A surface that mixes greasy, polar and charged side chains poses a chemical problem: a binder must cover the hydrocarbon while replacing the water it strips from everything else. Here that surface is a short helix and the neighbouring strands of a Rieske domain-containing protein from Mycoplasmatota, and the binder is an antibody Fv. All structures and changes in binding described here are computed, and none has been measured.

The target sequence: MRYLVCSMNVLLERQKIKFQAGTRAILVAVADGKPFAIADKCPHMGFPLSGGKYESGVIRCKEHGLEVDVRTGNVVDSPKVAFLKIAPTDRNVRSYPAVVENGSVYIEV

The starting binder: VH: EVQLVESGGGLVQPKGSLKLSCAASGFTFSDSFMNWVRQAPGKGLEWVARILRKSNNYVTYYADSVKDRFTISRDDSQSMLYLQMNNLKTEDTAMYYCVRGGSAYWGQGTSVTVSS VL: DIQMTQSPASLSASVGETVTITCRASGNVVIFLAWFQQKQGKSPQLLVYNANELEDGVPSRFSGSGSGTQYSLKINSLQPEDFGSYYCQHYFDVPLTFGGGTKLEIK

Structure prediction before any mutation:
Amino acid sequence: MRYLVCSMNVLLERQKIKFQAGTRAILVAVADGKPFAIADKCPHMGFPLSGGKYESGVIRCKEHGLEVDVRTGNVVDSPKVAFLKIAPTDRNVRSYPAVVENGSVYIEV
Amino acid sequence: EVQLVESGGGLVQPKGSLKLSCAASGFTFSDSFMNWVRQAPGKGLEWVARILRKSNNYVTYYADSVKDRFTISRDDSQSMLYLQMNNLKTEDTAMYYCVRGGSAYWGQGTSVTVSS
Amino acid sequence: DIQMTQSPASLSASVGETVTITCRASGNVVIFLAWFQQKQGKSPQLLVYNANELEDGVPSRFSGSGSGTQYSLKINSLQPEDFGSYYCQHYFDVPLTFGGGTKLEIK
């Protein structure tokens, strides 16, 4: 199902937005001038990623500092991955298609 | 405390020019999108222009009513926002406000009167 | 471009009454809508942002609601200091357009 999230103007200003698509919480963020959408759920404990620190395409979970690249949904490799015992199958946060049409950001969930 | 202080308004003849300034303090100016908004006497509010921050290449946007006549610019080192107004028309007569992105903070305004 | 249609244009009410001002957007602005109060001779002051979030320092008798294209500002238990003009504004995208305003006069 396709959702209007915001404009690129809003996304560029805020850098990241939490968006509720039905029952699914989605983090929509800008990296490299483009929108990306991932599940708003930290692989470690399931806390919202949207409350974390966002810089240059990487969102850091505020609970334990696990980092996720919003462009791919991949957990960024670090000593924390081993310390927190993040299984290989949990090292990708689900991505959703995001597009810009006439300056507006849409996601497909 | 966030402060936005506009200056440079005045009386000018049609086809004339003015440059407005806005001095900003109390926040990280370089992280903000900045706007000009105007209000003609006894009328409602009209957005005029927006300028994005450095990480967005300072991209600018203008209302159709002022496009090609007005230029918004900024100096992040001095925390200053500017509006260069050329080829002024009587319809440009208004109080001009400096507005931080998201519209949370407004200056006190500077008055521009375009009259013969 | 998205236009905001605000109603009513003017409103008279007594202290203690509850009033509601509405804005309709010509296109979906999701939740990116703000409400402002403007006193005579002063700059606008933010009351509500993101449709329903109250700005710090604004009395709780003010509340905003709505999403998509329909929005409302409600003022419960109207006080003498609430008279003035009220504007909605969307900030979904440029151009950032305002409603035509509502002049609230206290009887």

Numbering runs sequentially along each chain. HC and LC mark heavy- and light-chain residues, and numbered residues without a prefix belong to the target. In the starting design, which is the first lead, the HC faces Asn9, Leu12 and Glu13 on the helix. The LC covers Leu4, Cys6 and Ser7 on a strand, plus Val10 and Arg14 on the helix.

Assuming the binder acquires aspartate in place of LC Asn28, the complex is predicted to be much less stable. This CDR-L1 asparagine rests against Leu4, and the variant yields no reliable bound structure. The two side chains have nearly the same shape, so the likely cost is a negative charge beside a hydrocarbon that cannot compensate it.

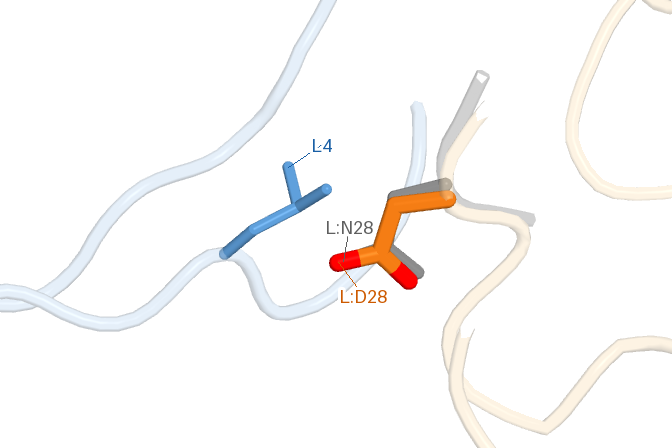
Aspartate in place of LC Asn28 beside Leu4, with the old side chain gray, the new one orange and the target's residues blue. Here and below, any dashes link polar atoms that lie close in one sampled model; the text follows the consensus of the predictions, so the two can differ.

Introduce tyrosine in place of LC Phe32 and what you get is a predicted improvement in binding. The CDR-L1 ring still lies against Cys6, Val10 and Arg14, and its new hydroxyl forms a hydrogen bond to the backbone of Val5. The mutation seems to add a polar anchor without sacrificing any packing. This variant becomes the current lead.

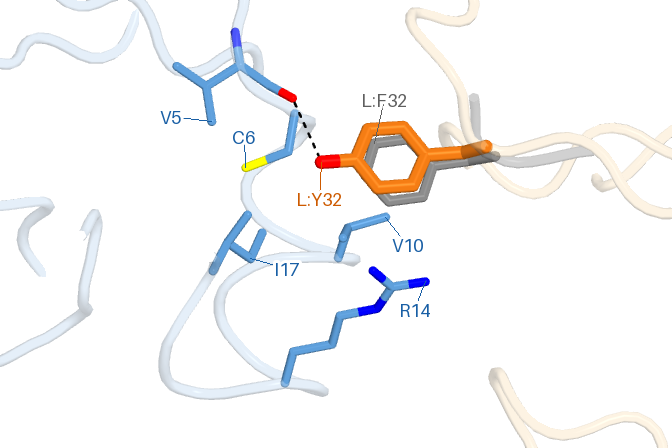
Tyrosine in place of LC Phe32, with Val5, Cys6, Val10 and Arg14.

Put simply, glutamine in place of LC Asp93 is expected to make this binder stick far less tightly. The aspartate, in CDR-L3, sits against Ser7, whereas the glutamine variant cannot be placed on the target with confidence. Glutamine is both longer and neutral, and either difference could matter.

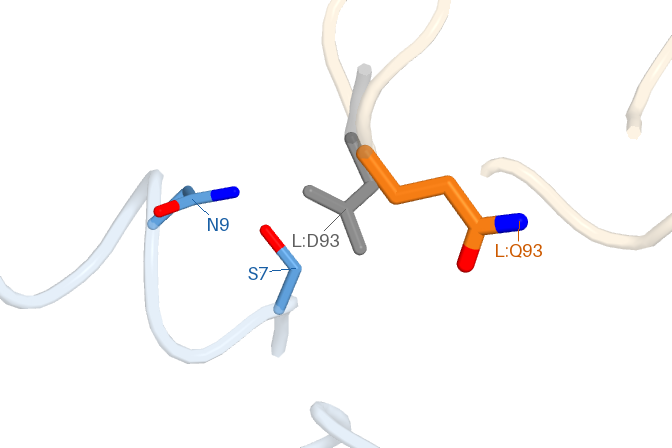
Glutamine in place of LC Asp93, with Ser7 and Asn9.

With isoleucine in place of HC Phe33, the modelled binder falls far short of the current lead. The CDR-H1 phenylalanine lies against Leu12 and Glu13, and no dependable complex emerges without it. Isoleucine is hydrophobic too, but its branched shape probably cannot reproduce the broad, flat face of a ring.

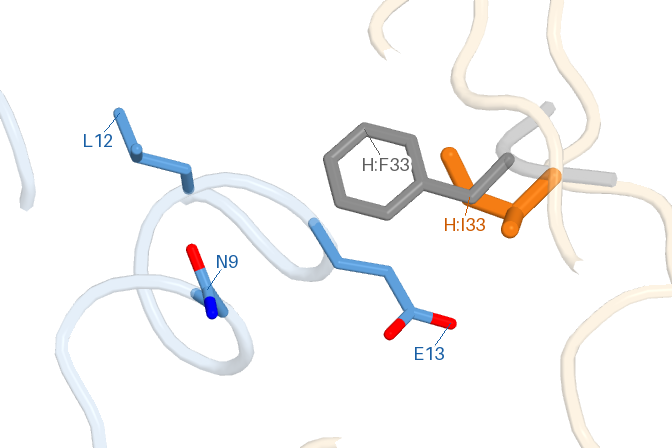
Isoleucine in place of HC Phe33, with Asn9, Leu12 and Glu13.

The predicted effect on affinity of isoleucine in place of HC Gly101 is strongly detrimental. This CDR-H3 glycine only grazes Glu13, and the variant's binding mode is uncertain. A position with so little contact can look like free space, but glycine may be needed to leave room or to let a short loop turn sharply.

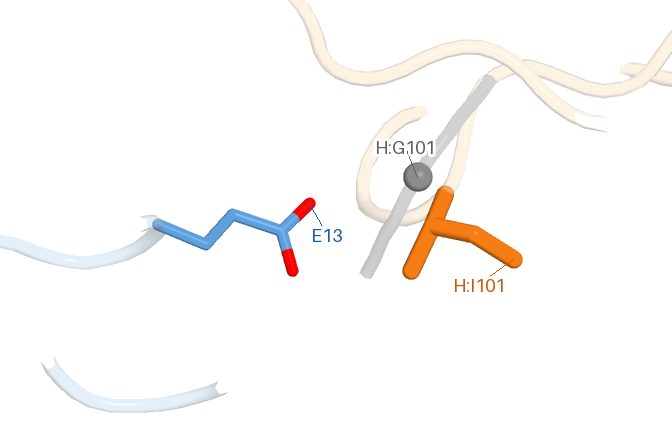
Isoleucine in place of HC Gly101 near Glu13, overlaid on the earlier design's pose.

Consider leucine in place of LC Val30. Relative to the current lead, computed affinity is sharply lowered. The CDR-L1 valine nestles against Leu4, while leucine gives no trustworthy arrangement to inspect. Both are hydrophobic, which suggests a problem of fit: leucine is larger and branches farther from the backbone.

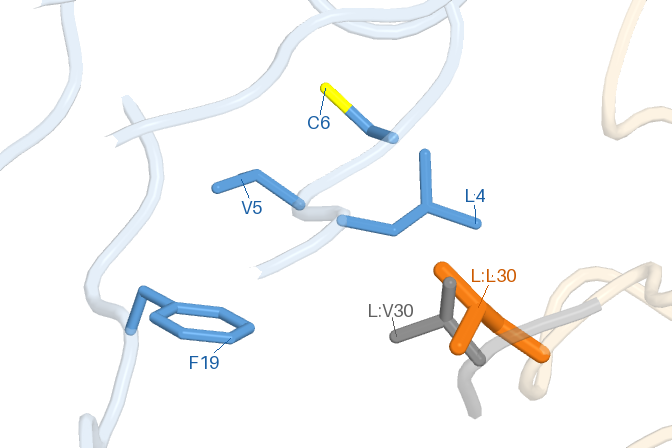
Leucine in place of LC Val30, with Leu4, Val5, Cys6 and Phe19.

If the binder acquires aspartate in place of LC Phe92, the complex is expected to be much less stable. This CDR-L3 residue covers Leu4, Cys6 and Ser7, and its backbone forms a hydrogen bond to Ser7. The variant has no well-defined position on the target. Presumably it pays both for losing the ring and for bringing a charge to a largely nonpolar patch.

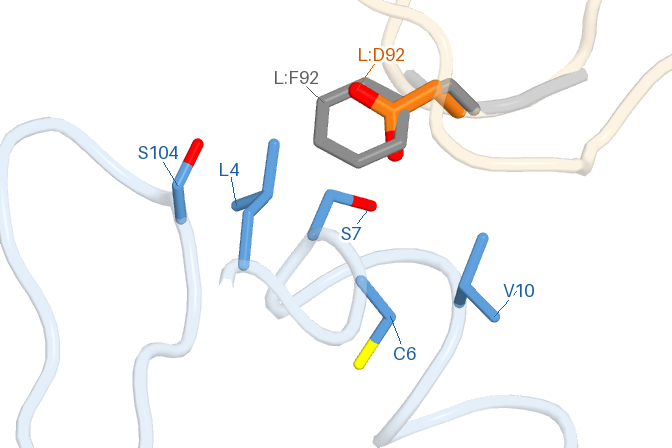
Aspartate in place of LC Phe92, overlaid on the earlier design's pose, with Leu4, Cys6 and Ser7.

Introduce serine in place of HC Arg50 and a steep decline in binding is predicted. From CDR-H2, the arginine makes a hydrogen bond to Asn9 and a salt bridge with Glu13. No convincing complex is found with serine, which is uncharged and probably too short to serve either partner.

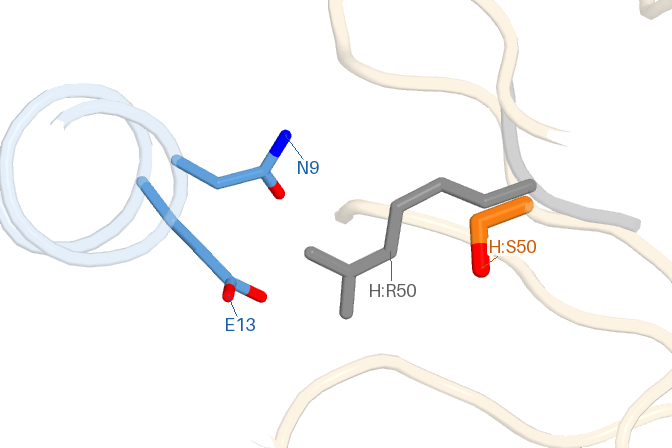
Serine in place of HC Arg50, overlaid on the earlier design's pose, with Asn9 and Glu13.

In short, phenylalanine in place of LC Tyr91 is predicted to make the binder stick more tightly. Either ring at this CDR-L3 position only brushes Val10 and Arg14, although elsewhere HC Asn56 regains a contact with Leu12 that it had in the starting design. The local contacts do not explain the gain, but removing the hydroxyl may let the loops settle differently. This variant is now the current lead, carrying LC Tyr32 and LC Phe91.

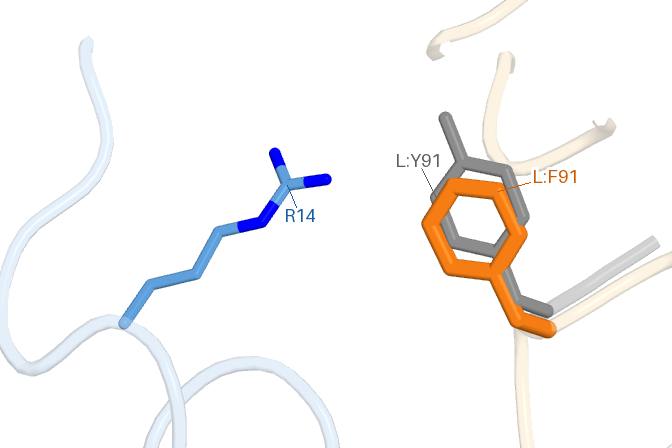
Phenylalanine in place of LC Tyr91, with Arg14.

With serine in place of HC Phe33, the binder is predicted to underperform the current lead by a wide margin. Serine trades the ring's packing against Leu12 and Glu13 for a hydrogen bond to Glu13. Meanwhile HC Arg50 loses its bond to Asn9, and HC Arg53 loses its bonds to the backbone of Leu12 and Glu13. Taken with the isoleucine result, this suggests that the ring helps hold its neighbours in register, so always look beyond the mutated residue.

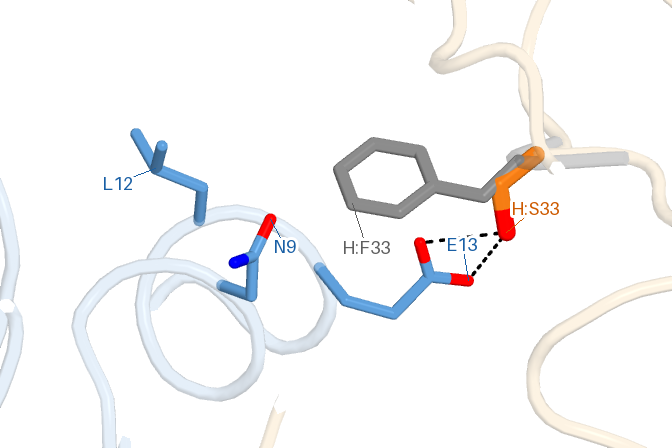
Serine in place of HC Phe33, with Asn9, Leu12 and Glu13.

For arginine in place of LC Tyr32, the computed effect on affinity is severely detrimental. The tyrosine bonds to the Val5 backbone and lies against Cys6, Val10 and Arg14, while the arginine variant leaves the binding geometry unresolved. Arginine can donate hydrogen bonds, but it lacks the aromatic ring and would probably be repelled by Arg14.

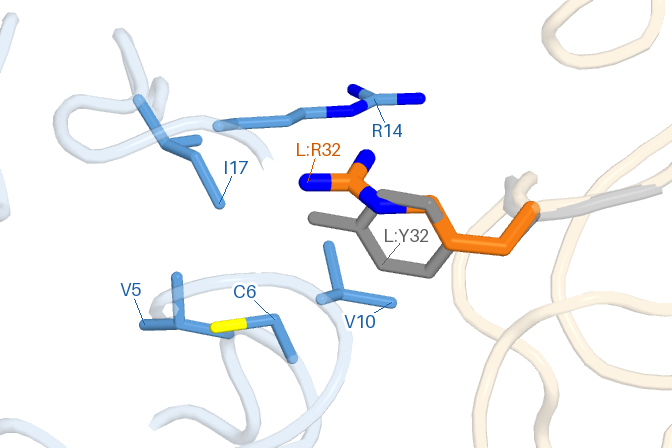
Arginine in place of LC Tyr32, overlaid on the earlier design's pose, with Val5, Cys6, Val10 and Arg14.

Consider threonine in place of LC Asp93. Predicted affinity drops well below that of the current lead. Threonine keeps only a glancing contact with Ser7, HC Asn56 comes away from Leu12, and the framework residue HC Tyr61 loses a hydrogen bond to Asn9. Since threonine is compact, excess length alone is unlikely to explain this position's sensitivity.

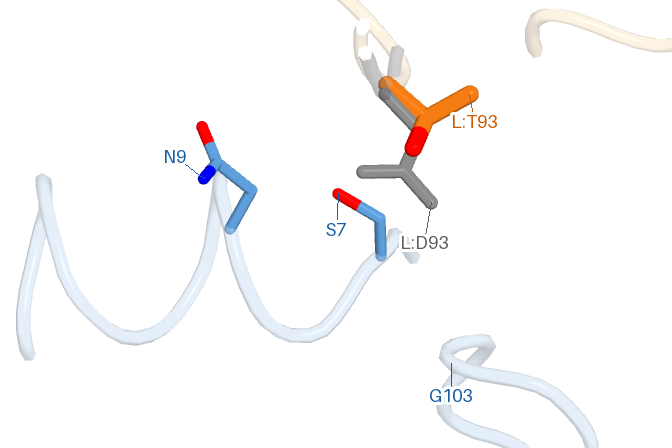
Threonine in place of LC Asp93, with Ser7, Asn9 and Gly103.

Assuming the binder acquires aspartate in place of LC Asn50, the modelled complex is more stable. In CDR-L2, a hydrogen bond to Arg14 becomes a salt bridge. This is the same substitution as at LC Asn28, but here the charge meets an opposite one, which probably accounts for the difference. The variant becomes the current lead, keeping LC Tyr32 and LC Phe91.

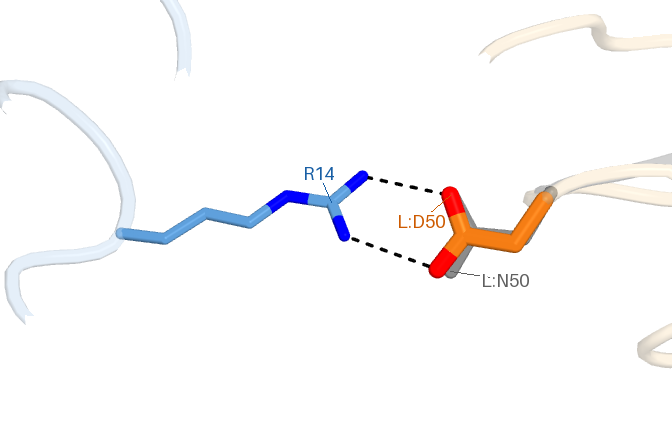
Aspartate in place of LC Asn50, with Arg14.

Introduce leucine in place of LC Asp93 and you get a large predicted decline in binding. Leucine keeps the Ser7 contact and reaches Gly103, and the backbone of LC Phe91 gains a hydrogen bond to Asn9, though HC Asn56 loses touch with Leu12. These contacts hardly explain so large a fall. Glutamine, threonine and leucine all remove the carboxylate, so its charge or geometry may matter even without a visible salt bridge.

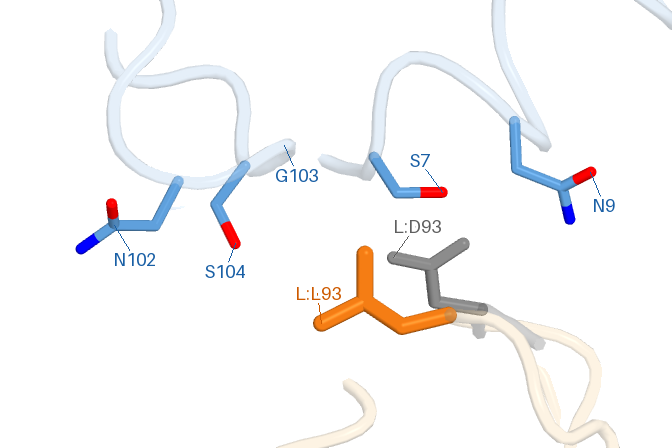
Leucine in place of LC Asp93, with Ser7, Asn9 and Gly103.

Put simply, tryptophan in place of HC Arg53 is expected to make this binder stick less tightly, though the loss is more moderate than with the leucine. The CDR-H2 arginine forms hydrogen bonds to the backbone of Leu12 and Glu13. Tryptophan merely leans on those residues, and HC Arg50 loses its bond to Asn9. Exposed carbonyls near the end of a helix apparently suit a positively charged donor better than a bulky ring.

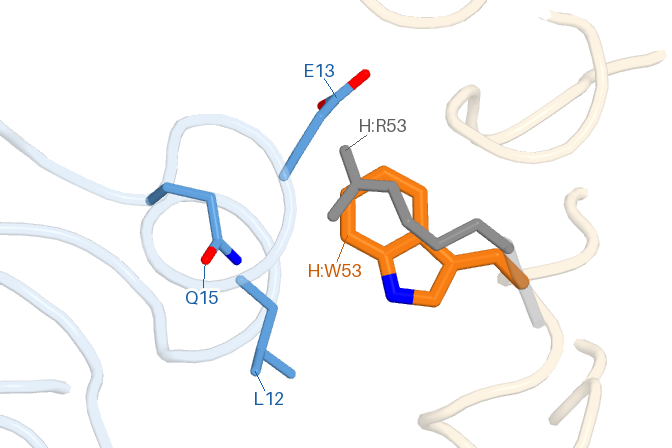
Tryptophan in place of HC Arg53, with Leu12, Glu13 and Gln15.

With serine in place of LC Phe92, the computed binder lags far behind the current lead. The backbone hydrogen bond to Ser7 survives, but the packing against Leu4, Cys6 and Ser7 disappears. Neutral serine fares poorly just as aspartate does, pointing to the missing ring as the shared cause.

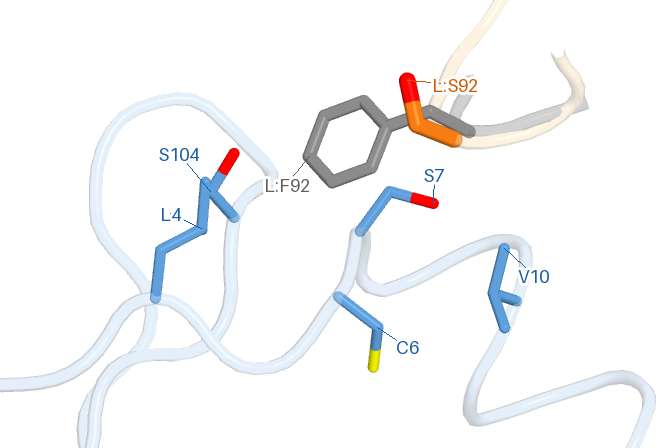
Serine in place of LC Phe92, with Leu4, Cys6 and Ser7.

The best design overall carries tyrosine in place of LC Phe32, phenylalanine in place of LC Tyr91 and aspartate in place of LC Asn50. It is predicted to bind far better than the starting design, with a confidently modelled interface.

The final binder: VH: EVQLVESGGGLVQPKGSLKLSCAASGFTFSDSFMNWVRQAPGKGLEWVARILRKSNNYVTYYADSVKDRFTISRDDSQSMLYLQMNNLKTEDTAMYYCVRGGSAYWGQGTSVTVSS VL: DIQMTQSPASLSASVGETVTITCRASGNVVIYLAWFQQKQGKSPQLLVYDANELEDGVPSRFSGSGSGTQYSLKINSLQPEDFGSYYCQHFFDVPLTFGGGTKLEIK

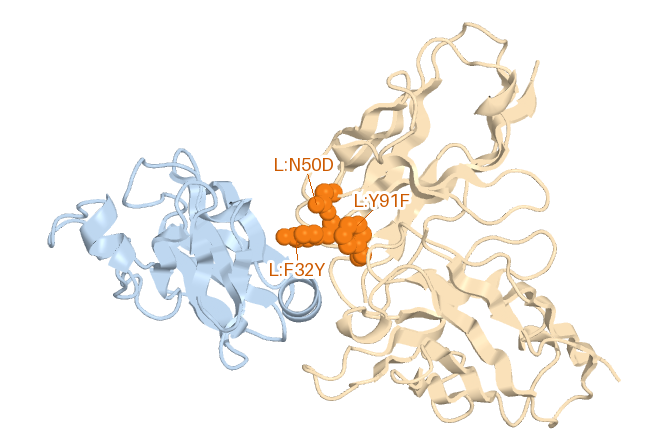
The whole final complex, with the target pale blue, the binder pale orange and the side chains that differ from the start as orange spheres.

On the strand side of this target, the predictions favor closely fitted, uncharged cover: LC Phe92 across Leu4, Cys6 and Ser7, with LC Val30 and LC Asn28 beside Leu4. LC Tyr32 spans strand and helix, supplying both a ring and a hydroxyl for the Val5 backbone. At the edge, they favor aspartate at LC 93 and phenylalanine at LC 91, for less clear reasons.

Along the helix, they favor complementary charges: HC Arg50 for Glu13 and Asn9, HC Arg53 for the backbone of Leu12 and Glu13, and LC Asp50 for Arg14. These work alongside an aromatic ring at HC 33 and a glycine at HC 101. The predictions argue against removing the interface rings or arginines, adding bulk at LC 30 or HC 101, and placing a negative charge by Leu4 or a positive one by Arg14.